# Reading a nanobody interface on an RNA polymerase alpha domain protein

The surface this nanobody covers is a patch of helices and loops, with hydrophobic side chains on one side and polar and charged ones on the other. It belongs to an Anaerolineaceae protein containing a DNA-directed RNA polymerase subunit alpha C-terminal domain.

Target sequence: MQARQEYVESQKAREQERTSPNRPIADLNLGTRPTEALEKAGLTTVGQVLEKLAEGEAALLAIEGFGRQSLINLKKRLRQLGYSLPSAAEEITV

Starting nanobody: QLQLVESGGGLVQAGGSMRLSCAASGTISNYGVGWHRQAPGKQRELVARIFVSFPSYDDSVKGRFTISRDNTKNTVYLQMNSLKVEDTAVYYCAAVYGGGRYTSVEDYDYWGQGTQVTVSS

In silico complex, binder last:
């Protein structure tokens, strides 16, 4: 009972840490140029990038130095880290 | 500790609309926030949730309910349209830090006291 509860709580803490909006954007491994572009636009944490993305893809693509390939990589990395984003199928329907 | 207070519940006729509010004591931008409901004799279930501005819904409410967030007021809303008698329940607002999927009731750490929604035929 107690050991199982500690295991479950540990897994949740890891998920919260892995999907924290306070993670630095360097953790996304987007490459030097796209990362610097986001930083120059004032987006230094994953949470800030997510807020910008939620405004629409155009908001990120307007950032100089952050193009379509960078956006594809961004979404891929966010999903790999476990952030809850619409699936590719759901994006087609939205 | 994040505190959540629901409001907006009450009695409504089937086919009607109602808007629930969940006011938070602090910044909720870093939290996944979900509306859950518990009908008499049933388990509490996630109805809708929002992280950042990405909503998701249980199939039973898609097209009828809309979850939204106003970060300037630290408030999450649930707009409920085309209400059915089966929507009668206590509705709870809940939050959990981070951007995980959080589909189970056990995933949520902070809970409001609930607001009753009663849909009459």
């Amino acid at each position: 009972m107690q050991a199982r509860q500690e295991y479950v709580e540990s897994q949740k803490a890891r998920e919260q840490e892995r999907t924290s909006p306070n993670r630095p954007i360097a953790d996304l491994n987007l490459g030097t140029r796209p990362t610097e572009a986001l930083e120059k636009a004032g987006l230094t944490t994953v949470g800030q990038v997510l807020e910008k993305l939620a405004e629409g893809e155009a908001a990120l693509l307007a950032i100089e130095g952050f193009g379509r390939q960078s956006l594809i990589n961004l979404k891929k990395r966010l999903r790999q880290l476990g952030y809850s984003l619409p699936s590719a199928a759901e994006e087609i329907t939205v | 500790q994040l505190q959540l207070v629901e409001s907006g519940g009450g009695l409504v006729q089937a086919g009607g609309s109602m808007r629930l509010s969940c006011a938070a004591s602090g910044t909720i931008s870093n939290y996944g926030v979900g509306w859950h409901r518990q009908a008499p004799g049933k388990q509490r279930e996630l109805v809708a949730r929002i992280f950042v501005s990405f909503p998701s819904y249980d199939d039973s409410v898609k097209g009828r309910f809309t979850i939204s967030r106003d970060n300037t007021k630290n408030t999450v809303y649930l707009q409920m349209n085309s209400l059915k008698v089966e929507d009668t329940a206590v509705y709870y607002c809940a939050a959990v830090y981070g951007g995980g999927r959080y589909t189970s009731v056990e995933d949520y750490d902070y809970w409001g006291q609930g607001t009753q929604v009663t849909v009459s035929s």

All structures and binding outcomes here are computed predictions, not measurements. Residues are numbered sequentially along each chain, without an antibody numbering scheme. Every change is in the binder, and each mutant is compared with the reference, the best design so far.

## 1. Tyr102Ile

Problem: In predicted binding, is Tyr102Ile an improvement or a regression over the starting design?

Solution: A regression. Tyr102, in CDR3, only grazes target Glu15, Gln16 and Thr19, yet with isoleucine the binder cannot be placed reliably. Such light contacts do not explain the loss.

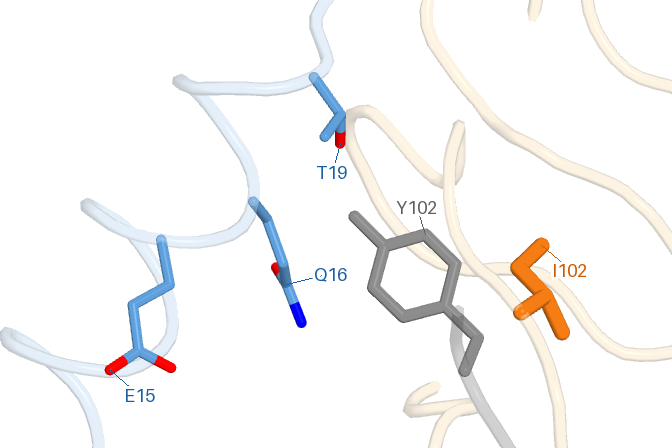
Tyr102Ile, with the old side chain gray, the new one orange, and target Glu15, Gln16 and Thr19 blue. Throughout, dashed lines are the polar contacts of just the one model drawn; the text counts only contacts that most of the models share.

## 2. Asn30Ser/Gly99Ser

Problem: Is Asn30Ser/Gly99Ser predicted to disrupt association with the target?

Solution: Yes, severely. In the reference, CDR1 Asn30 rests on target Pro21, and CDR3 Gly99 forms backbone-to-backbone hydrogen bonds with target Thr19 and Ser84. The mutant has no dependable fit. So close a backbone approach may leave no room for a side chain, though the changes are not separated here.

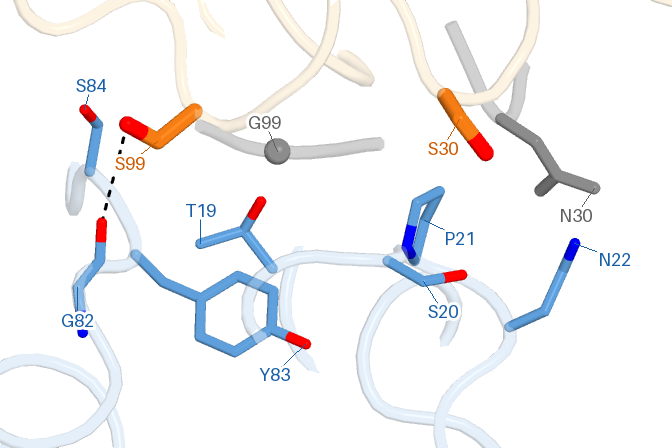
Asn30Ser/Gly99Ser with target Thr19, Pro21 and Ser84.

## 3. Gly98Ala

Problem: If we make Gly98Ala, do we lose predicted affinity?

Solution: Yes, it falls sharply. Gly98 in CDR3 just brushes target Thr19, but an added methyl group leaves the binder's placement uncertain. The loop may need a backbone shape that only glycine adopts easily.

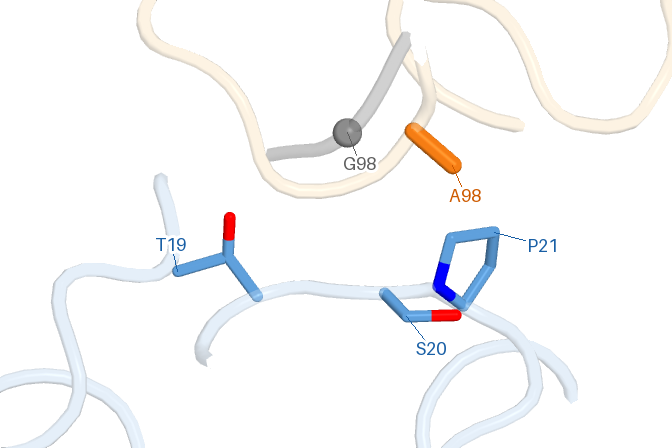
Gly98Ala beside target Thr19, Ser20 and Pro21.

## 4. Ser53Tyr/Tyr102Lys

Problem: Does modelled binding improve or regress with Ser53Tyr/Tyr102Lys?

Solution: It regresses greatly. CDR2 Ser53 lightly touches target Ala54, while binder Tyr102 skims the helix bearing target Glu15. No convincing complex forms after the changes. Added bulk at 53 could be responsible, as could losing the ring at 102, which mutant 1 also lacks.

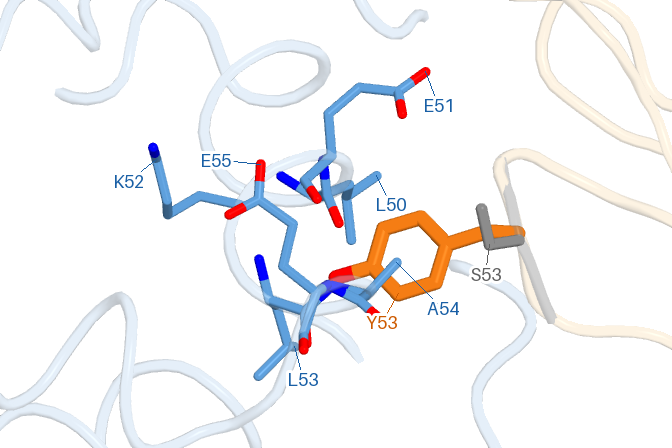
Ser53Tyr laid onto the reference pose, near target Glu51 and Ala54.

## 5. Tyr97Gln/Tyr108Glu

Problem: Does Tyr97Gln/Tyr108Glu disrupt the computed association?

Solution: Yes, badly. In CDR3, Tyr97 lies against target Ser20 and hydrogen-bonds to it, while Tyr108 scarcely reaches target Lys12. The mutant's position is unresolved. Tyr97 has more contact to lose, making it the likelier cause, though an unproven one.

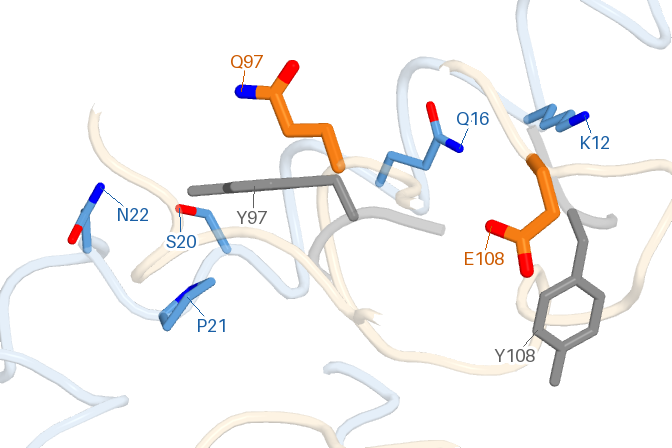
Tyr97Gln/Tyr108Glu with target Lys12, Gln16 and Ser20.

## 6. Gly100Leu

Problem: If we make Gly100Leu, should we expect to lose affinity?

Solution: Yes, a great deal is predicted to go. The backbone of CDR3 Gly100 hydrogen-bonds to target Thr19, and with leucine no reliable arrangement emerges. A large side chain probably crowds or reshapes this glycine-rich stretch.

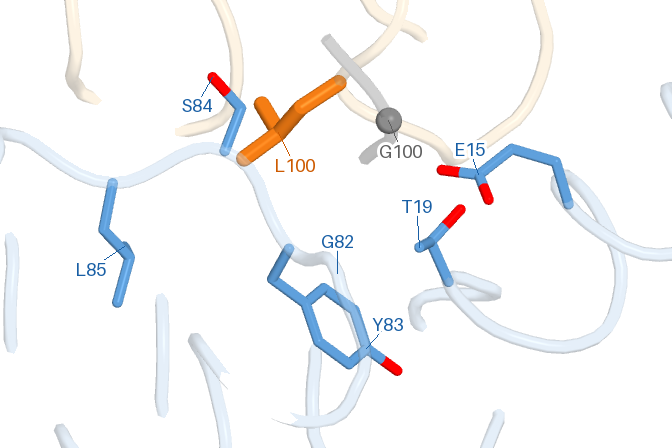
Gly100Leu laid onto the reference pose, near target Glu15, Thr19 and Ser84.

## 7. Phe54Leu

Problem: In predicted binding, is Phe54Leu an improvement or a regression?

Solution: An improvement, and this mutant becomes the reference. CDR2 Phe54 lies against target Leu50, Leu53, Ala54, Leu85 and Pro86; leucine keeps Leu50 and Ala54. Elsewhere, binder Phe51 gains packing against target Tyr83, and binder Lys62 forms a salt bridge with target Glu90. A smaller hydrophobic residue may let its neighbours settle closer, despite touching less itself.

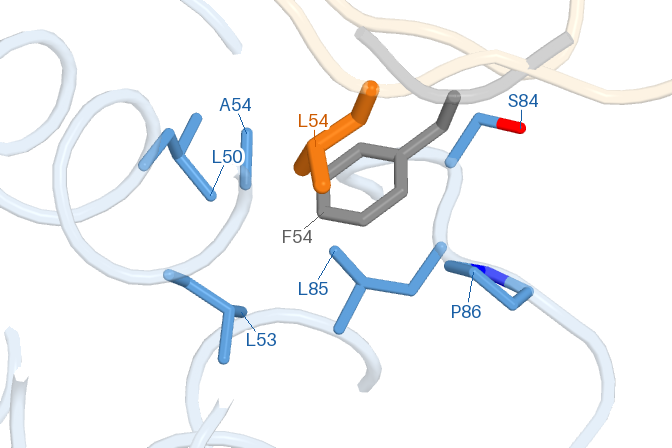
Phe54Leu among target Leu50, Leu53, Ala54, Leu85 and Pro86.

## 8. Leu54Ile/Gly100Lys

Problem: Is Leu54Ile/Gly100Lys expected to disrupt association?

Solution: Yes, strongly. Ile54 keeps target Leu50 and trades Ala54 for Leu85 and Pro86. Lys100 makes a salt bridge with target Glu15, but glycine's backbone bond to target Thr19 disappears, as does the binder's Lys62 bridge. Given mutant 6, losing Gly100 is a plausible cause, and a new charge pair does not rescue this design.

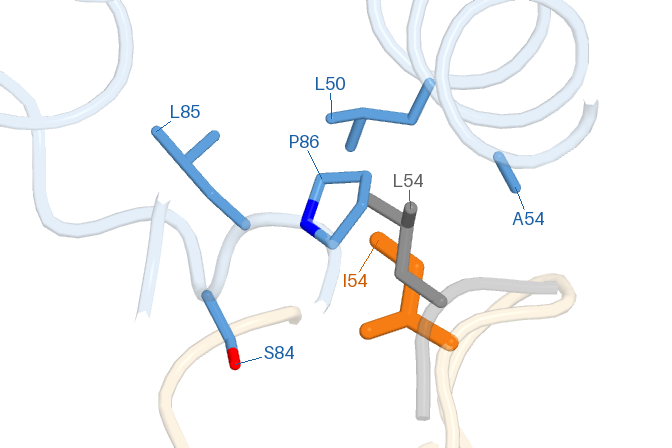
Leu54Ile with target Leu50, Ala54, Leu85 and Pro86.

## 9. Val52Asn/Arg101Ser

Problem: Do we lose computed affinity with Val52Asn/Arg101Ser?

Solution: Yes, it drops steeply. CDR2 Val52 nestles against target Leu50 and Glu51, whereas CDR3 Arg101 only skirts target Glu15, Gly82 and Ser84. The mutant cannot be positioned with confidence. A polar amide probably suits the leucine surface poorly, although removing arginine may contribute.

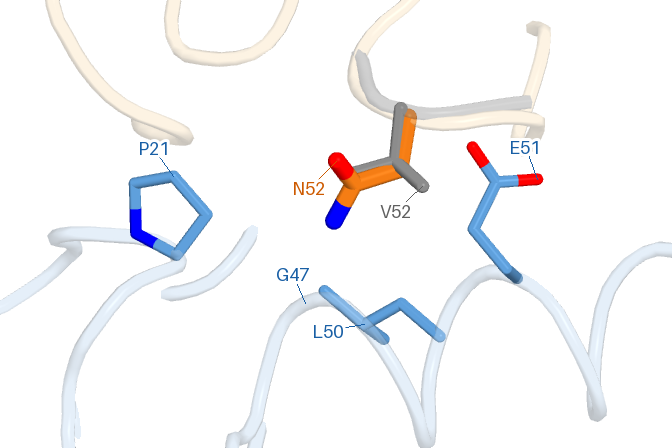
Val52Asn laid onto the reference pose, near target Gly47, Leu50 and Glu51.

## 10. Leu54Gly

Problem: Is Leu54Gly a step forward or back in modelled binding?

Solution: A long step back. Glycine removes the side chain that meets target Leu50 and Ala54, and no trustworthy complex remains. Shrinking this position evidently has a limit: it seems to need some hydrophobic bulk, and glycine may also loosen CDR2.

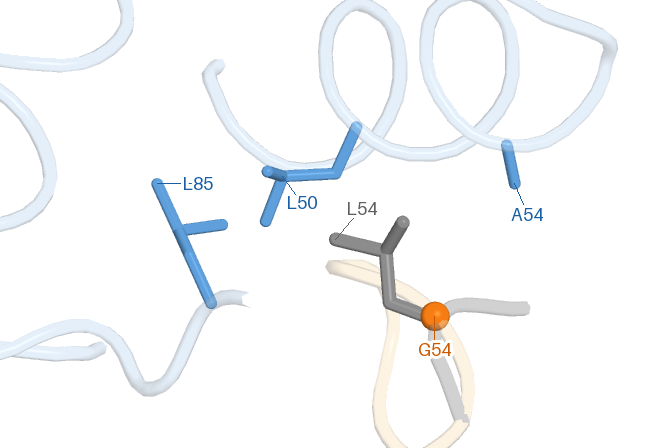
Leu54Gly laid onto the reference pose, with target Leu50, Ala54 and Leu85.

## 11. Gly98His

Problem: Does Gly98His disrupt the predicted association?

Solution: Yes, severely. Gly98 has only glancing contact with target Gln16 and Thr19, and the histidine mutant finds no clear seat. Since small alanine also fares badly, the need is probably for glycine itself.

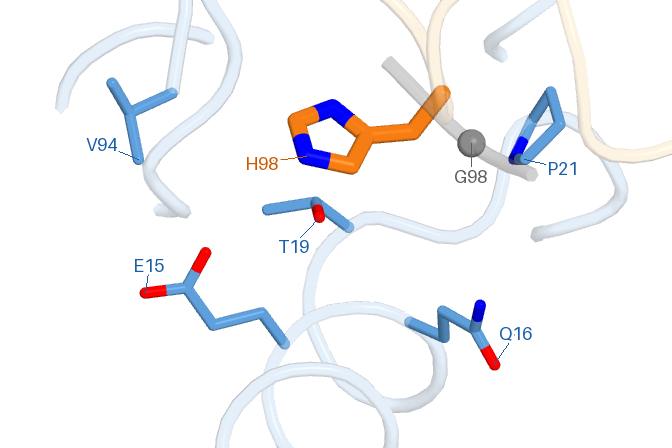
Gly98His near target Glu15, Gln16 and Thr19.

## 12. Arg49Lys/Asp107Ile

Problem: If we make Arg49Lys/Asp107Ile, does predicted affinity fall?

Solution: Yes, a long way. At CDR2 position 49, lysine loses arginine's faint contact with target Ser84. In CDR3, Asp107's backbone hydrogen bond to target Lys12 dwindles to a light touch. The binder's Lys62 bridge and Tyr97's bond to target Ser20 also go, suggesting a wider shift that cannot be assigned to either change.

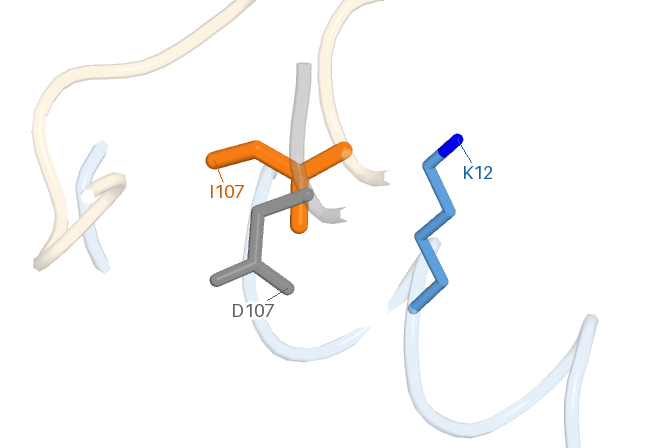
Asp107Ile beside target Lys12.

## 13. Gly99Leu/Arg101Ser

Problem: In computed binding, is Gly99Leu/Arg101Ser an improvement or a regression?

Solution: A large regression. Gly99 pairs with the backbone of target Thr19 and Ser84, Arg101 makes only marginal contacts, and the mutant has no well-defined placement. Disturbed backbone pairing would explain this and mutant 2, but Arg101Ser also appears in mutant 9 and cannot be cleared.

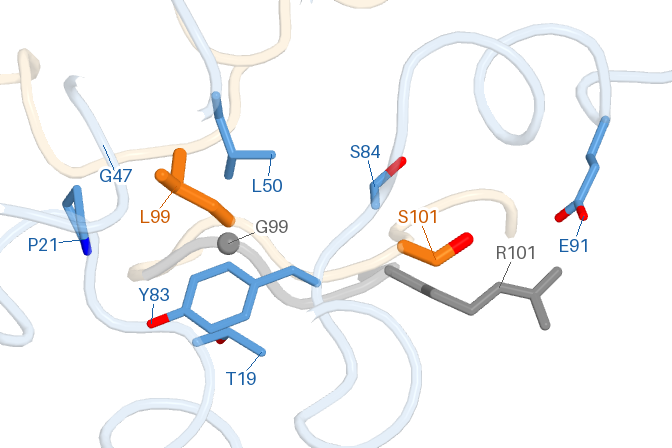
Gly99Leu/Arg101Ser with target Thr19, Tyr83 and Ser84.

## 14. Asp109Thr

Problem: Does Asp109Thr disrupt the modelled association?

Solution: Yes, greatly. CDR3 Asp109 forms a salt bridge with target Lys12. Neutral threonine cannot replace that charge, which probably explains why the binder no longer docks convincingly.

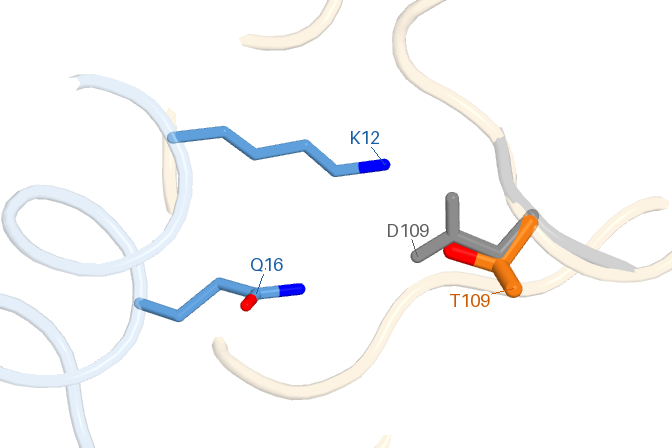
Asp109Thr laid onto the reference pose, with target Lys12 and Gln16.

## 15. Phe51Glu/Tyr97Asn

Problem: Does Phe51Glu/Tyr97Asn cost us predicted affinity?

Solution: Yes, heavily. CDR2 Phe51 sits against target Pro21, Leu50 and Tyr83, while binder Tyr97 covers target Gln16 and Ser20 and hydrogen-bonds to the latter. Without the two rings, the binder's position is uncertain. Smaller polar residues probably cannot replace their packing, though each one's share is unknown.

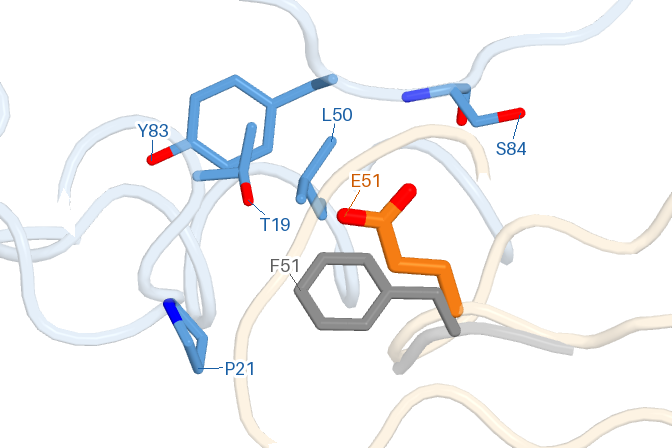
Phe51Glu laid onto the reference pose, among target Pro21, Leu50 and Tyr83.

## 16. Asn30Ser/Thr103Ser

Problem: Does predicted binding improve or regress with Asn30Ser/Thr103Ser?

Solution: It improves, and both changes join Leu54 in the reference. Ser30 still rests on target Pro21, and CDR3 Ser103 brushes target Ser84, whereas threonine has no steady contact. Binder Arg101 gains a salt bridge with target Glu15, and binder Tyr102 now lies against target Ser84 and hydrogen-bonds to its backbone. The binder's Lys62 bridge and Asp107's bond to target Lys12 are lost.

CDR3 appears to settle differently, but neither change can take sole credit. That Ser30 is acceptable here points to Gly99Ser as the likelier trouble in mutant 2.

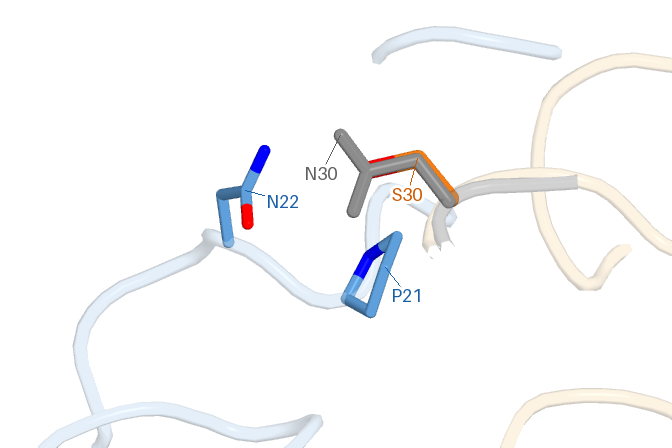
Asn30Ser beside target Pro21 and Asn22.

## 17. Ser53Ala

Problem: Is Ser53Ala predicted to disrupt association?

Solution: No, it is predicted to promote it, and Ala53 enters the reference. Like serine, alanine only grazes target Glu51 and Ala54, but neighbouring binder Val52 gains contact with target Gly47. Dropping the hydroxyl may let CDR2 lie more snugly along this helix.

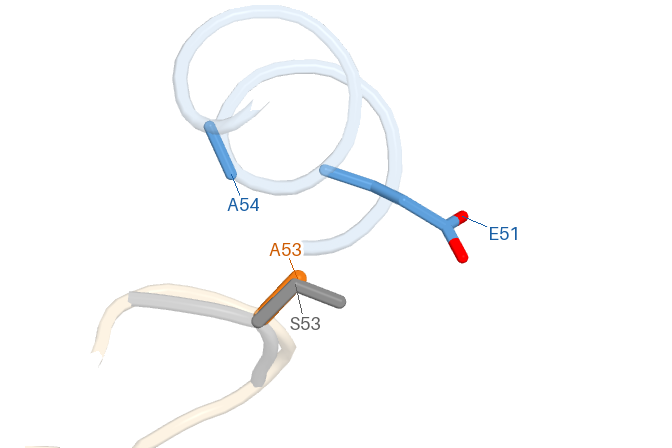
Ser53Ala beside target Glu51 and Ala54.

## 18. Phe51Asp/Asp107Thr

Problem: If we make Phe51Asp/Asp107Thr, do we lose modelled affinity?

Solution: Yes, it falls sharply. Phe51 contacts target Pro21, Leu50 and Tyr83, while binder Asp107 now has no steady partner on the target. The mutant yields no credible complex. As in mutant 15, a carboxylate facing this hydrophobic patch is the likely problem, though neither mutant isolates it.

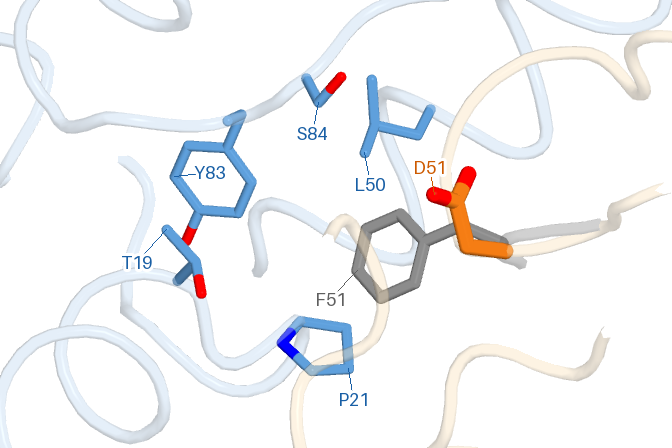
Phe51Asp laid onto the reference pose, among target Pro21, Leu50 and Tyr83.

## 19. Val52Ile/Pro55Thr

Problem: In predicted binding, is Val52Ile/Pro55Thr an improvement or a regression?

Solution: A large regression. Ile52 keeps target Leu50 and Glu51 but loses Gly47, and CDR2 Thr55 gives up proline's slight contact with target Pro86. The reference's hydrogen bonds from Ser30 to target Asn22 and from Tyr102 to target Ser84 also vanish. Extra bulk at 52, lost rigidity at 55, or both may shift the binder.

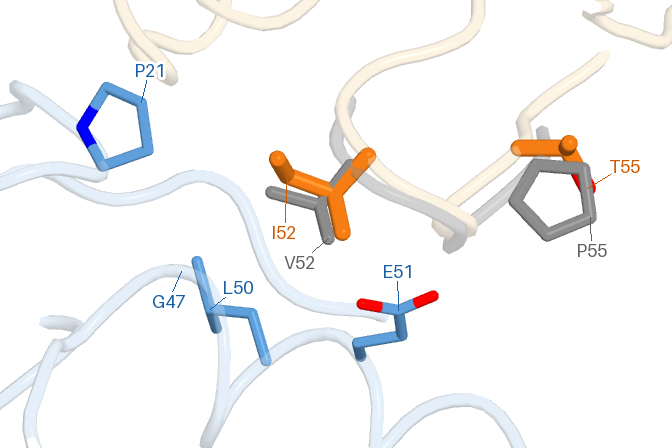
Val52Ile/Pro55Thr with target Gly47, Leu50 and Glu51.

## What this target wants

The best design is mutant 17, which carries Asn30Ser/Ser53Ala/Phe54Leu/Thr103Ser. It has a confidently modelled interface and is predicted to bind far better than the start.

Final sequence: QLQLVESGGGLVQAGGSMRLSCAASGTISSYGVGWHRQAPGKQRELVARIFVALPSYDDSVKGRFTISRDNTKNTVYLQMNSLKVEDTAVYYCAAVYGGGRYSSVEDYDYWGQGTQVTVSS

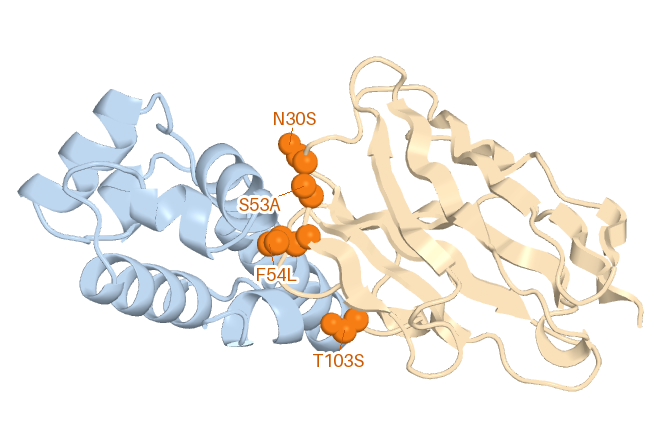
The final complex, with the target pale blue, the binder pale orange, and side chains that differ from the start as orange spheres.

In CDR2, the predictions favor a closely fitted hydrophobic face around target Leu50: aromatic Phe51, compact Val52, small Ala53, and leucine over phenylalanine or glycine at 54. In CDR1, small polar Ser30 fits against target Pro21 and Asn22.

In CDR3, they favor glycines at 98 to 100, where the backbone bonds to target Thr19 and Ser84. On either side, Tyr97 and Tyr102 combine packing with hydrogen bonds to target Ser20 and Ser84, respectively, and acidic Asp109 pairs with target Lys12.

The predictions argue most directly against adding side chains at 98 or 100, stripping 54 to glycine, replacing Tyr102, or neutralizing 109. Paired changes also caution against a side chain at 99, acids at 51, a polar residue at 52, bulk at 53, and losing the ring at 97.